Edits to an antibody Fv against quinol monooxygenase

The target was quinol monooxygenase from Actinomycetes, possibly a single domain of it.

Target sequence (residues cited without a prefix): MATIVSATWIAIEGHEGTVAESLQSLVEATHAEPGNLVYEVYVDDAEPRVFRIFEKYVDDDAFQAHIDSPHFSEYGTLGAIPHLEGRERRTFRAL

Starting heavy (HC) and light (LC) chains, each numbered sequentially: VH: EVQLVESGPALVKPTQTLTLTCSFSGFSLDEDFIAVSWIRQPPGKALEWLALIVRVKSKEYITYSSSLKTRLTISKDTSKSQVVLTMTNMDPVDTATYYCARFPLYSGPGLENVYLWGRGTLVTVSS VL: QPVLTQPPSASGTPGQRVTISCSGSSSNIDDYRVSWYQQVPGTAPKLLIYGKNNRPSGVPDRFSGSKSATSASLAISGLQSEDEADYYCAAQSRFEPTPGVFGGGTKLTVL

In silico complex, binder last:
């Protein structure tokens, strides 16, 4: 059963560019994962510090492989997350 | 062959600064995602993770235990194949075996050889 | 950072199955990579289990790990006298590059 994830990352004021660059690299690398079906990042038009991430994986193991990957470590954990003032993640199943 | 060896004083007086060196061979600190940590263990007590240093794409990342961060400094010297920990204002409760260790910052099968511990060095803090 | 709680001791007789728990103070340890270490007195810790349930070569297959949203467990089946040691769980954040945390340790006695 597919694993569906929605995440919101809120950049520290003035760090939006750093977060965006890291997320662009993360998107590119995540698309190469065999178990990733969707990985899209959007910025809020009214609030440029707010990024929304929509993700879909073939199963839970594929999602775990994503967050355990070297590219998530580089662009997520090290690249973007230290520049966030908040983040939230929720998982879903298809209706 | 990958090895880590801790060195430093066996005895330190209260209030002094401890400097510990982790010397390594068989790998380079220029390799990405290879995190070198310092971990201590007071006699008969649990392990405590102190500090971590890692390189990714020419950028260096350092983090410290939140409770000890004002007393800790970690640095590396790639030319000497060394990682150095400095801990200020030593107290008898800091008596412990100090380990350097190597851990990955990601996961997956086949990573067991990245995990490595030194033998440890006992540091006693006493008058 | 979570506080990892382990029972301070555990025991079993040869051939039995023993389980050692590792519980986080926060409700969700899924945000962490969990590993397990064996420590014989006077020696450095030895890796037993890393990631979800990866076992290094040289570690017997009677050692296994499991993890739920709130806890992790190390299981030792077919208990042997040489399994008498201290056991530590460790957790490192998958999201923050902070130093990890260790559980308080469990002293396993083989009766």
């Amino acid at each position: 059963m597919a694993t569906i994830v929605s995440a919101t990352w809120i950049a520290i004021e003035g760090h939006e560019g750093t977060v965006a660059e890291s997320l662009q690299s993360l998107v590119e690398a995540t698309h190469a994962e065999p178990g990733n079906l969707v990985y899209e990042v959007y910025v809020d038009d009214a609030e440029p510090r707010v990024f929304r991430i929509f993700e879909k994986y073939v199963d839970d193991d594929a999602f775990q492989a994503h967050i355990d990957s070297p590219h998530f470590s580089e662009y997520g954990t090290l690249g973007a997350i230290p520049h966030l003032e908040g983040r939230e993640r929720r998982t879903f199943r298809a209706l | 062959e990958v090895q880590l060896v801790e060195s430093g004083p066996a005895l330190v007086k209260p209030t002094q600064t401890l400097t510990l060196t982790c010397s390594f061979s068989g790998f380079s600190l220029d390799e990405d995602f290879i995190a070198v940590s310092w971990i201590r263990q007071p006699p008969g007590k649990a392990l405590e993770w102190l500090a971590l240093i890692v390189r990714v794409k020419s950028k260096e990342y350092i983090t410290y235990s939140s409770s000890l961060k004002t007393r800790l400094t970690i640095s590396k010297d790639t030319s000497k194949s060394q990682v150095v920990l400095t801990m200020t204002n030593m107290d008898p409760v800091d008596t412990a075996t100090y380990y350097c260790a190597r851990f990955p910052l990601y996961s997956g099968p086949g990573l067991e050889n990245v995990y490595l511990w030194g033998r440890g060095t006992l540091v006693t803090v006493s008058s | 950072q979570p506080v990892l709680t382990q029972p301070p001791s555990a025991s079993g007789t040869p051939g039995q199955r023993v389980t050692i728990s590792c519980s986080g103070s926060s409700s969700n340890i899924d945000d962490y990579r969990v590993s397990w270490y064996q420590q014989v007195p006077g020696t450095a810790p030895k890796l037993l289990i890393y990631g979800k349930n990866n076992r290094p070569s040289g570690v017997p297959d009677r050692f296994s790990g499991s993890k739920s949203a709130t806890s992790a467990s190390l299981a030792i089946s077919g208990l042997q006298s040489e399994d008498e040691a201290d056991y530590y769980c460790a957790a490192q954040s998958r999201f923050e590059p902070t130093p990890g945390v260790f559980g308080g340790g469990t002293k396993l006695t083989v009766l």

All structures were predicted, and every effect came from comparing modelled interfaces rather than from measurement.

Trial 1. HC K57R with LC F95I was predicted to diminish binding sharply, and no reliable complex emerged. HC K57 (CDR-H2) had formed a salt bridge with E74 and a hydrogen bond with Y75, while LC F95 (CDR-L3) had rested against I67, F72, I81 and R87. Isoleucine may have underfilled that largely hydrophobic patch, or arginine may have fitted poorly despite keeping the charge.

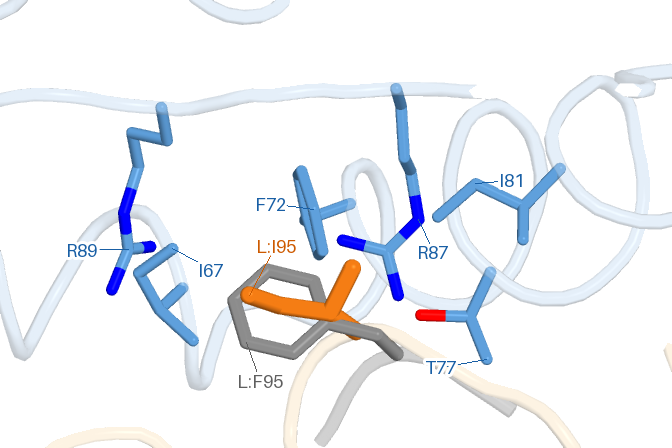
LC F95I near I67, F72, I81 and R87, with the old side chain gray, the new one orange and target residues blue. Each close-up shows one of several predicted models, with close polar atoms joined by dashes; some don't hold up in repeat predictions, and the text doesn't count them.

Trial 2. LC R33K and LC K52R left predicted binding essentially unchanged, and neither was retained. LC R52 (CDR-L2) traded the lysine's salt bridge with D61 for one with D68, hydrogen-bonded to the D61 backbone and touched Q64. Either residue at LC 33 only grazed D68, so the pair seemed mainly to rearrange contacts.

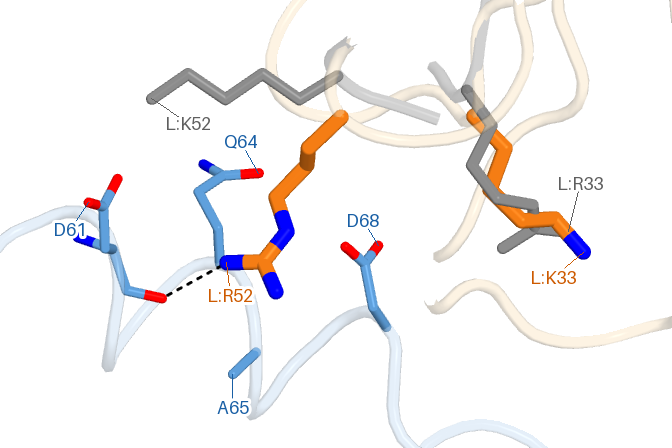
LC K52R and LC R33K with D61, Q64 and D68.

Trial 3. Combining HC Y61I with HC Y106F greatly diminished predicted binding and left the pose uncertain. HC Y61 (CDR-H2) had covered L78, and HC Y106 (CDR-H3) had lain against P70. Both replacements were hydrophobic, so ring shape at the former or the hydroxyl at the latter may have mattered.

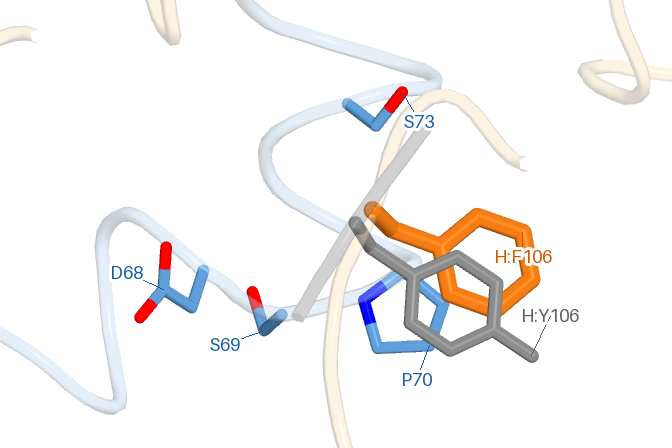
HC Y106F near D68, S69, P70 and S73.

Trial 4. For HC F33S with HC S107E, the prediction was a steep fall in binding, without a dependable structure. Serine removed the CDR-H1 ring that had spanned P70, S73 and E74. HC S107 had shared a main-chain hydrogen bond with D68, where a glutamate might have been repelled.

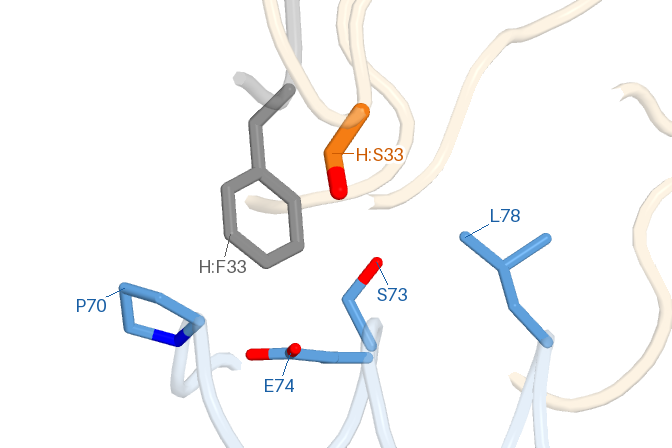
HC F33S beside P70, S73, E74 and L78.

Trial 5. HC L105N plus HC Y106K was expected to diminish binding severely, and the Fv could not be placed with confidence. HC L105 had bonded to S73 through its backbone, which asparagine could also have done. Losing hydrophobic surface in CDR-H3, including the ring against P70, was a likelier explanation.

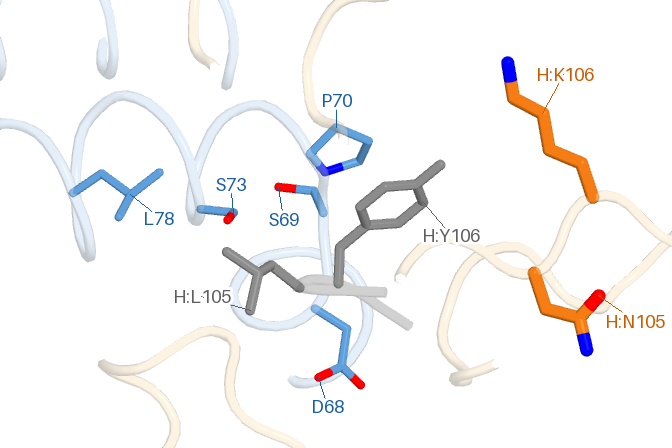
HC Y106K and HC L105N, laid onto the earlier design's pose, near P70, S73 and L78.

Trial 6. LC K52R with LC R94Y was predicted to boost binding, and both entered the working design. LC R52 formed salt bridges with D61 and D68. LC Y94 replaced the arginine's salt bridge to D68 with packing and a hydrogen bond, preserving contacts with Q64, I67 and T77. Hydrogen bonds also appeared from HC S107 to D68 and from the LC F95 backbone to R87. Since LC K52R had been part of a neutral pair, the tyrosine plausibly contributed, though it was not tested alone.

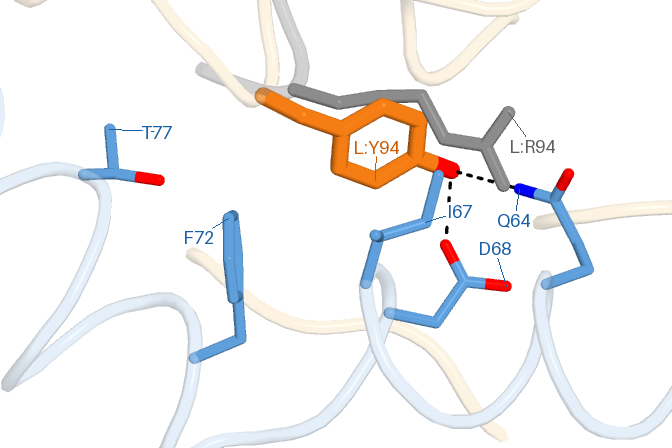
LC R94Y among Q64, I67, D68, F72 and T77.

Trial 7. HC Y106P and LC Y94T diminished modelled binding heavily. Proline only brushed the stretch around P70, and threonine kept I67 but lost Q64, D68 and T77. The backbone bonds from HC L105 to S73 and LC F95 to R87 also disappeared. The smaller side chains apparently could not span these surfaces.

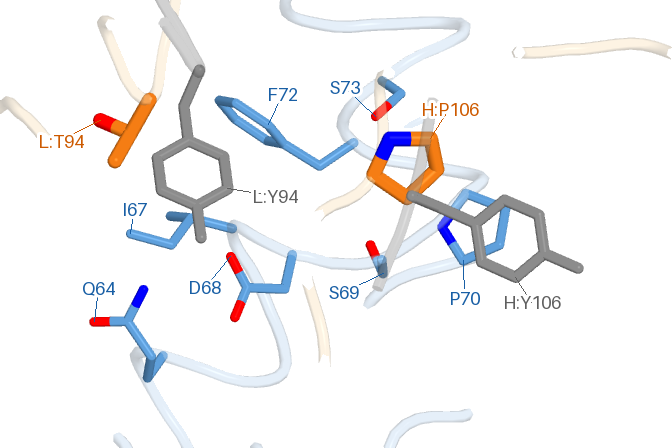
LC Y94T and HC Y106P with Q64, I67, D68 and P70.

Trial 8. With HC Y106H and the reversion LC Y94R, predicted binding diminished. Histidine still lay against P70 and arginine recovered its salt bridge with D68, but the hydrogen bonds gained by HC S107 and LC F95 in trial 6 were lost. This suggested that tyrosine at LC 94 helped to seat neighbouring residues.

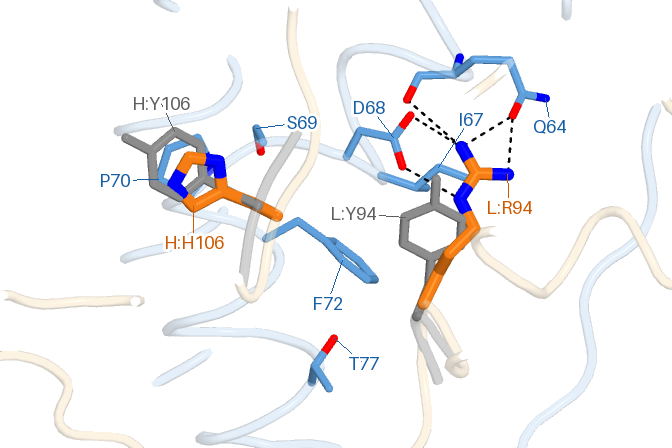
LC Y94R and HC Y106H near I67, D68, P70 and T77.

Trial 9. HC F33Y alongside HC Y106R was also computed to diminish binding. HC Y33 hydrogen-bonded to E74 and reached L78 but left P70 and S73, while HC R106 merely skimmed S73. P70 thus lost both rings, and HC K57 lost its bonds to E74 and Y75, which probably outweighed the new contacts.

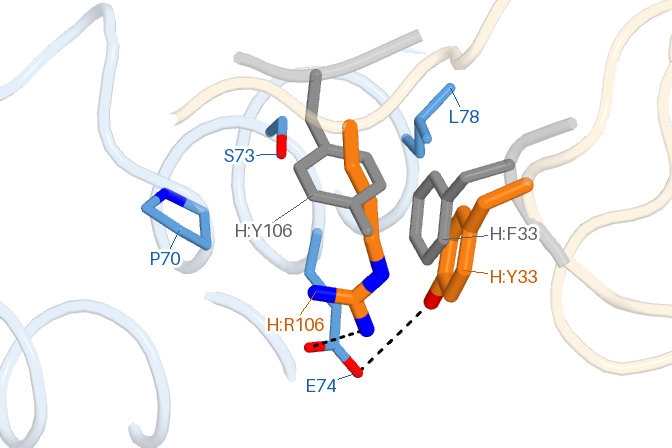
HC F33Y and HC Y106R, with the old binder laid onto the new pose, near P70, S73, E74 and L78.

Trial 10. Introducing HC G110E and LC S93G boosted predicted binding, and both were carried forward. HC 110 had no persistent target contact before or after, and LC 93 only grazed T77 throughout. The contacts did not explain the gain.

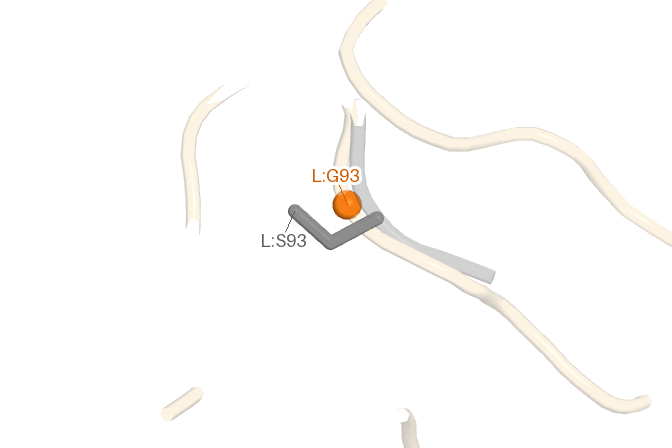
LC S93G, with no target residue close enough to be drawn.

Trial 11. HC G108S together with LC N28R gave a predicted boost in binding and joined the working design. Neither original residue had steadily touched the target. HC S108 remained clear, while LC R28 (CDR-L1) approached the like charge of R89, ordinarily a cost. The benefit may have been indirect, as HC Y106 reached S69, LC D30 made a backbone hydrogen bond with Q64, and HC S107 rearranged its bonding to D68.

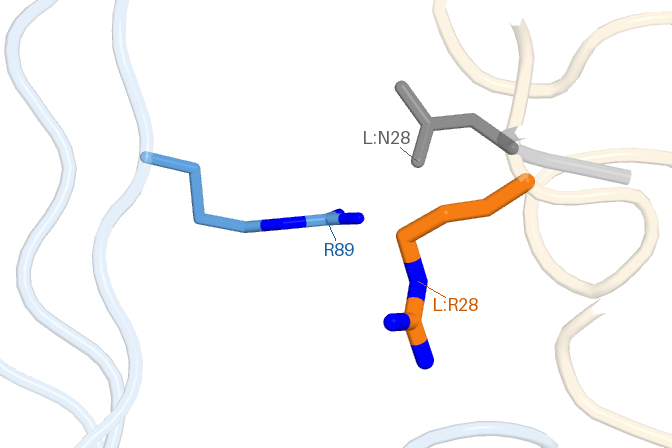
LC N28R near R89.

Trial 12. HC S107Y paired with LC Y94R diminished predicted binding drastically, leaving no trustworthy pose. HC S107 had hydrogen-bonded to D68, and LC Y94 had rested on I67 and D68. Both edits disturbed partners of the same aspartate, and a tyrosine may have been too bulky at HC 107.

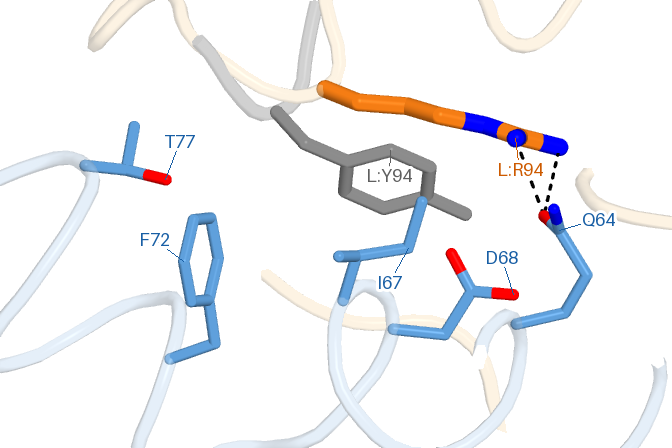
LC Y94R beside Q64, I67, D68 and T77.

Trial 13. When HC F33G accompanied LC Y94R, expected binding fell steeply and the complex became uncertain. Glycine left no side chain to meet P70, S73 and E74. Arginine at LC 94 had supported a pose in earlier designs, so the missing phenyl ring was a plausible cause, as in trial 4.

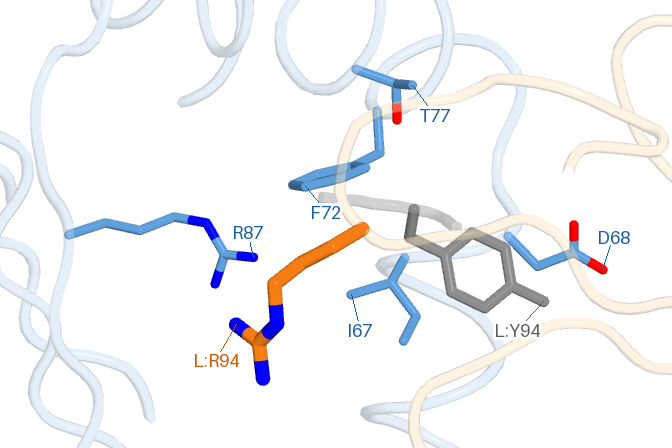
LC Y94R, laid onto the earlier design's pose, near I67, D68 and R87.

Trial 14. HC Y106R with LC Y94R was predicted to diminish binding greatly, with no convincing placement. The tyrosines had covered S69 and P70, and I67 and D68, respectively. Each arginine had allowed a pose in other variants, suggesting that flexible, charged side chains could not replace both rings at once.

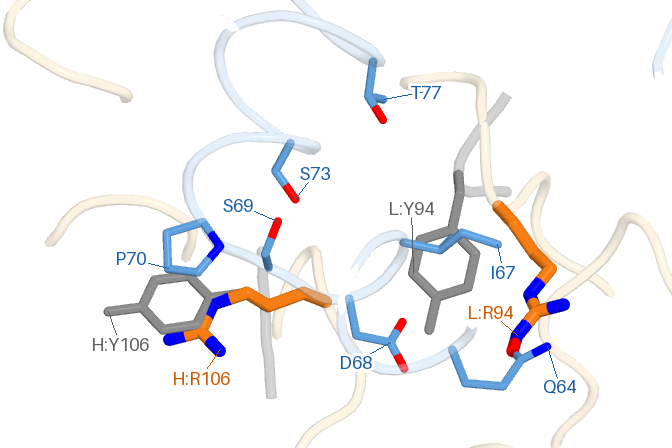
LC Y94R and HC Y106R with I67, D68, S69 and P70.

Trial 15. HC V56K and LC F95E brought a large predicted loss of binding and no settled structure. HC V56 had touched E74, which a lysine might have complemented. Glutamate at LC 95 could in principle have paired with R87, but placing a charge against I67, F72 and I81 was probably costly.

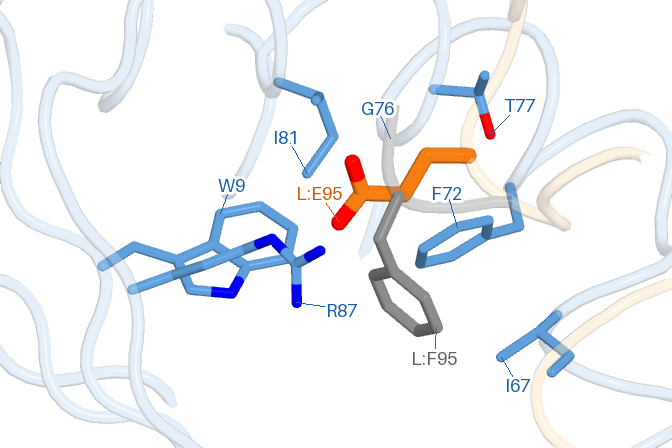
LC F95E, laid onto the earlier design's pose, among I67, F72, I81 and R87.

Trial 16. HC S107V combined with LC Y94R strongly diminished modelled binding. Valine bonded to D68 through the main chain but lacked serine's hydroxyl. LC R94 shifted away from D68 to form a salt bridge with E55, close to the positive R87 and R89. LC F95 lost I67, and LC R33 lost a salt bridge it had acquired with D68. Repulsion and disturbed packing presumably outweighed the new pairing.

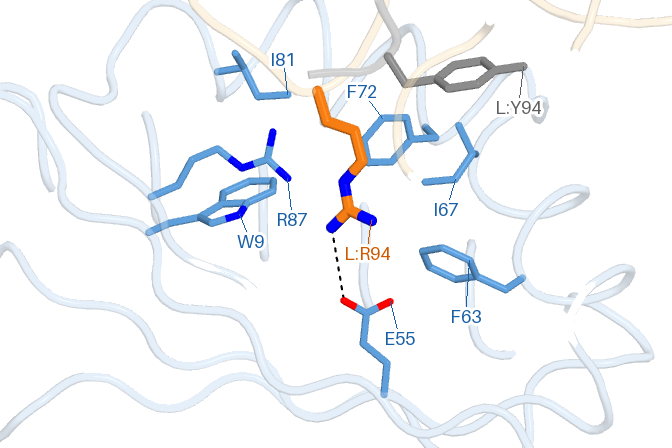
LC Y94R near E55, I67, F72 and R87.

The best design was that of trial 11, carrying HC G108S and G110E and LC N28R, K52R, S93G and R94Y. Its interface was modelled confidently, and its predicted binding far exceeded that of the starting Fv.

Final sequences: VH: EVQLVESGPALVKPTQTLTLTCSFSGFSLDEDFIAVSWIRQPPGKALEWLALIVRVKSKEYITYSSSLKTRLTISKDTSKSQVVLTMTNMDPVDTATYYCARFPLYSSPELENVYLWGRGTLVTVSS VL: QPVLTQPPSASGTPGQRVTISCSGSSSRIDDYRVSWYQQVPGTAPKLLIYGRNNRPSGVPDRFSGSKSATSASLAISGLQSEDEADYYCAAQGYFEPTPGVFGGGTKLTVL

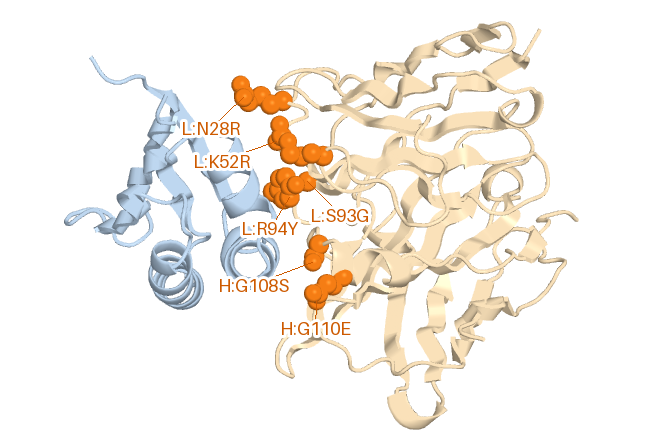
The final complex, with the target pale blue, the binder pale orange and side chains that differ from the start as orange spheres.

Although paired edits left individual contributions uncertain, the predictions favoured aromatic side chains at the core of the interface. These were phenylalanine at LC 95 against I67, F72, I81 and R87, tyrosine at LC 94 against I67 and D68, and HC F33 and HC Y106 around P70, with HC Y61 covering L78. The small hydroxyl-bearing HC S107 suited D68. The favoured design also matched the surrounding charges, with HC K57 at E74, LC R52 at D61, LC R33 at D68 and LC D31 at R89.

The predictions disfavoured variants that replaced the core rings with smaller or charged residues or enlarged HC 107, and even conservative replacements of the rings appeared only in poorer designs. Positions with little direct contact, in CDR-H3 and at LC 28 and 93, offered more room for predicted gains.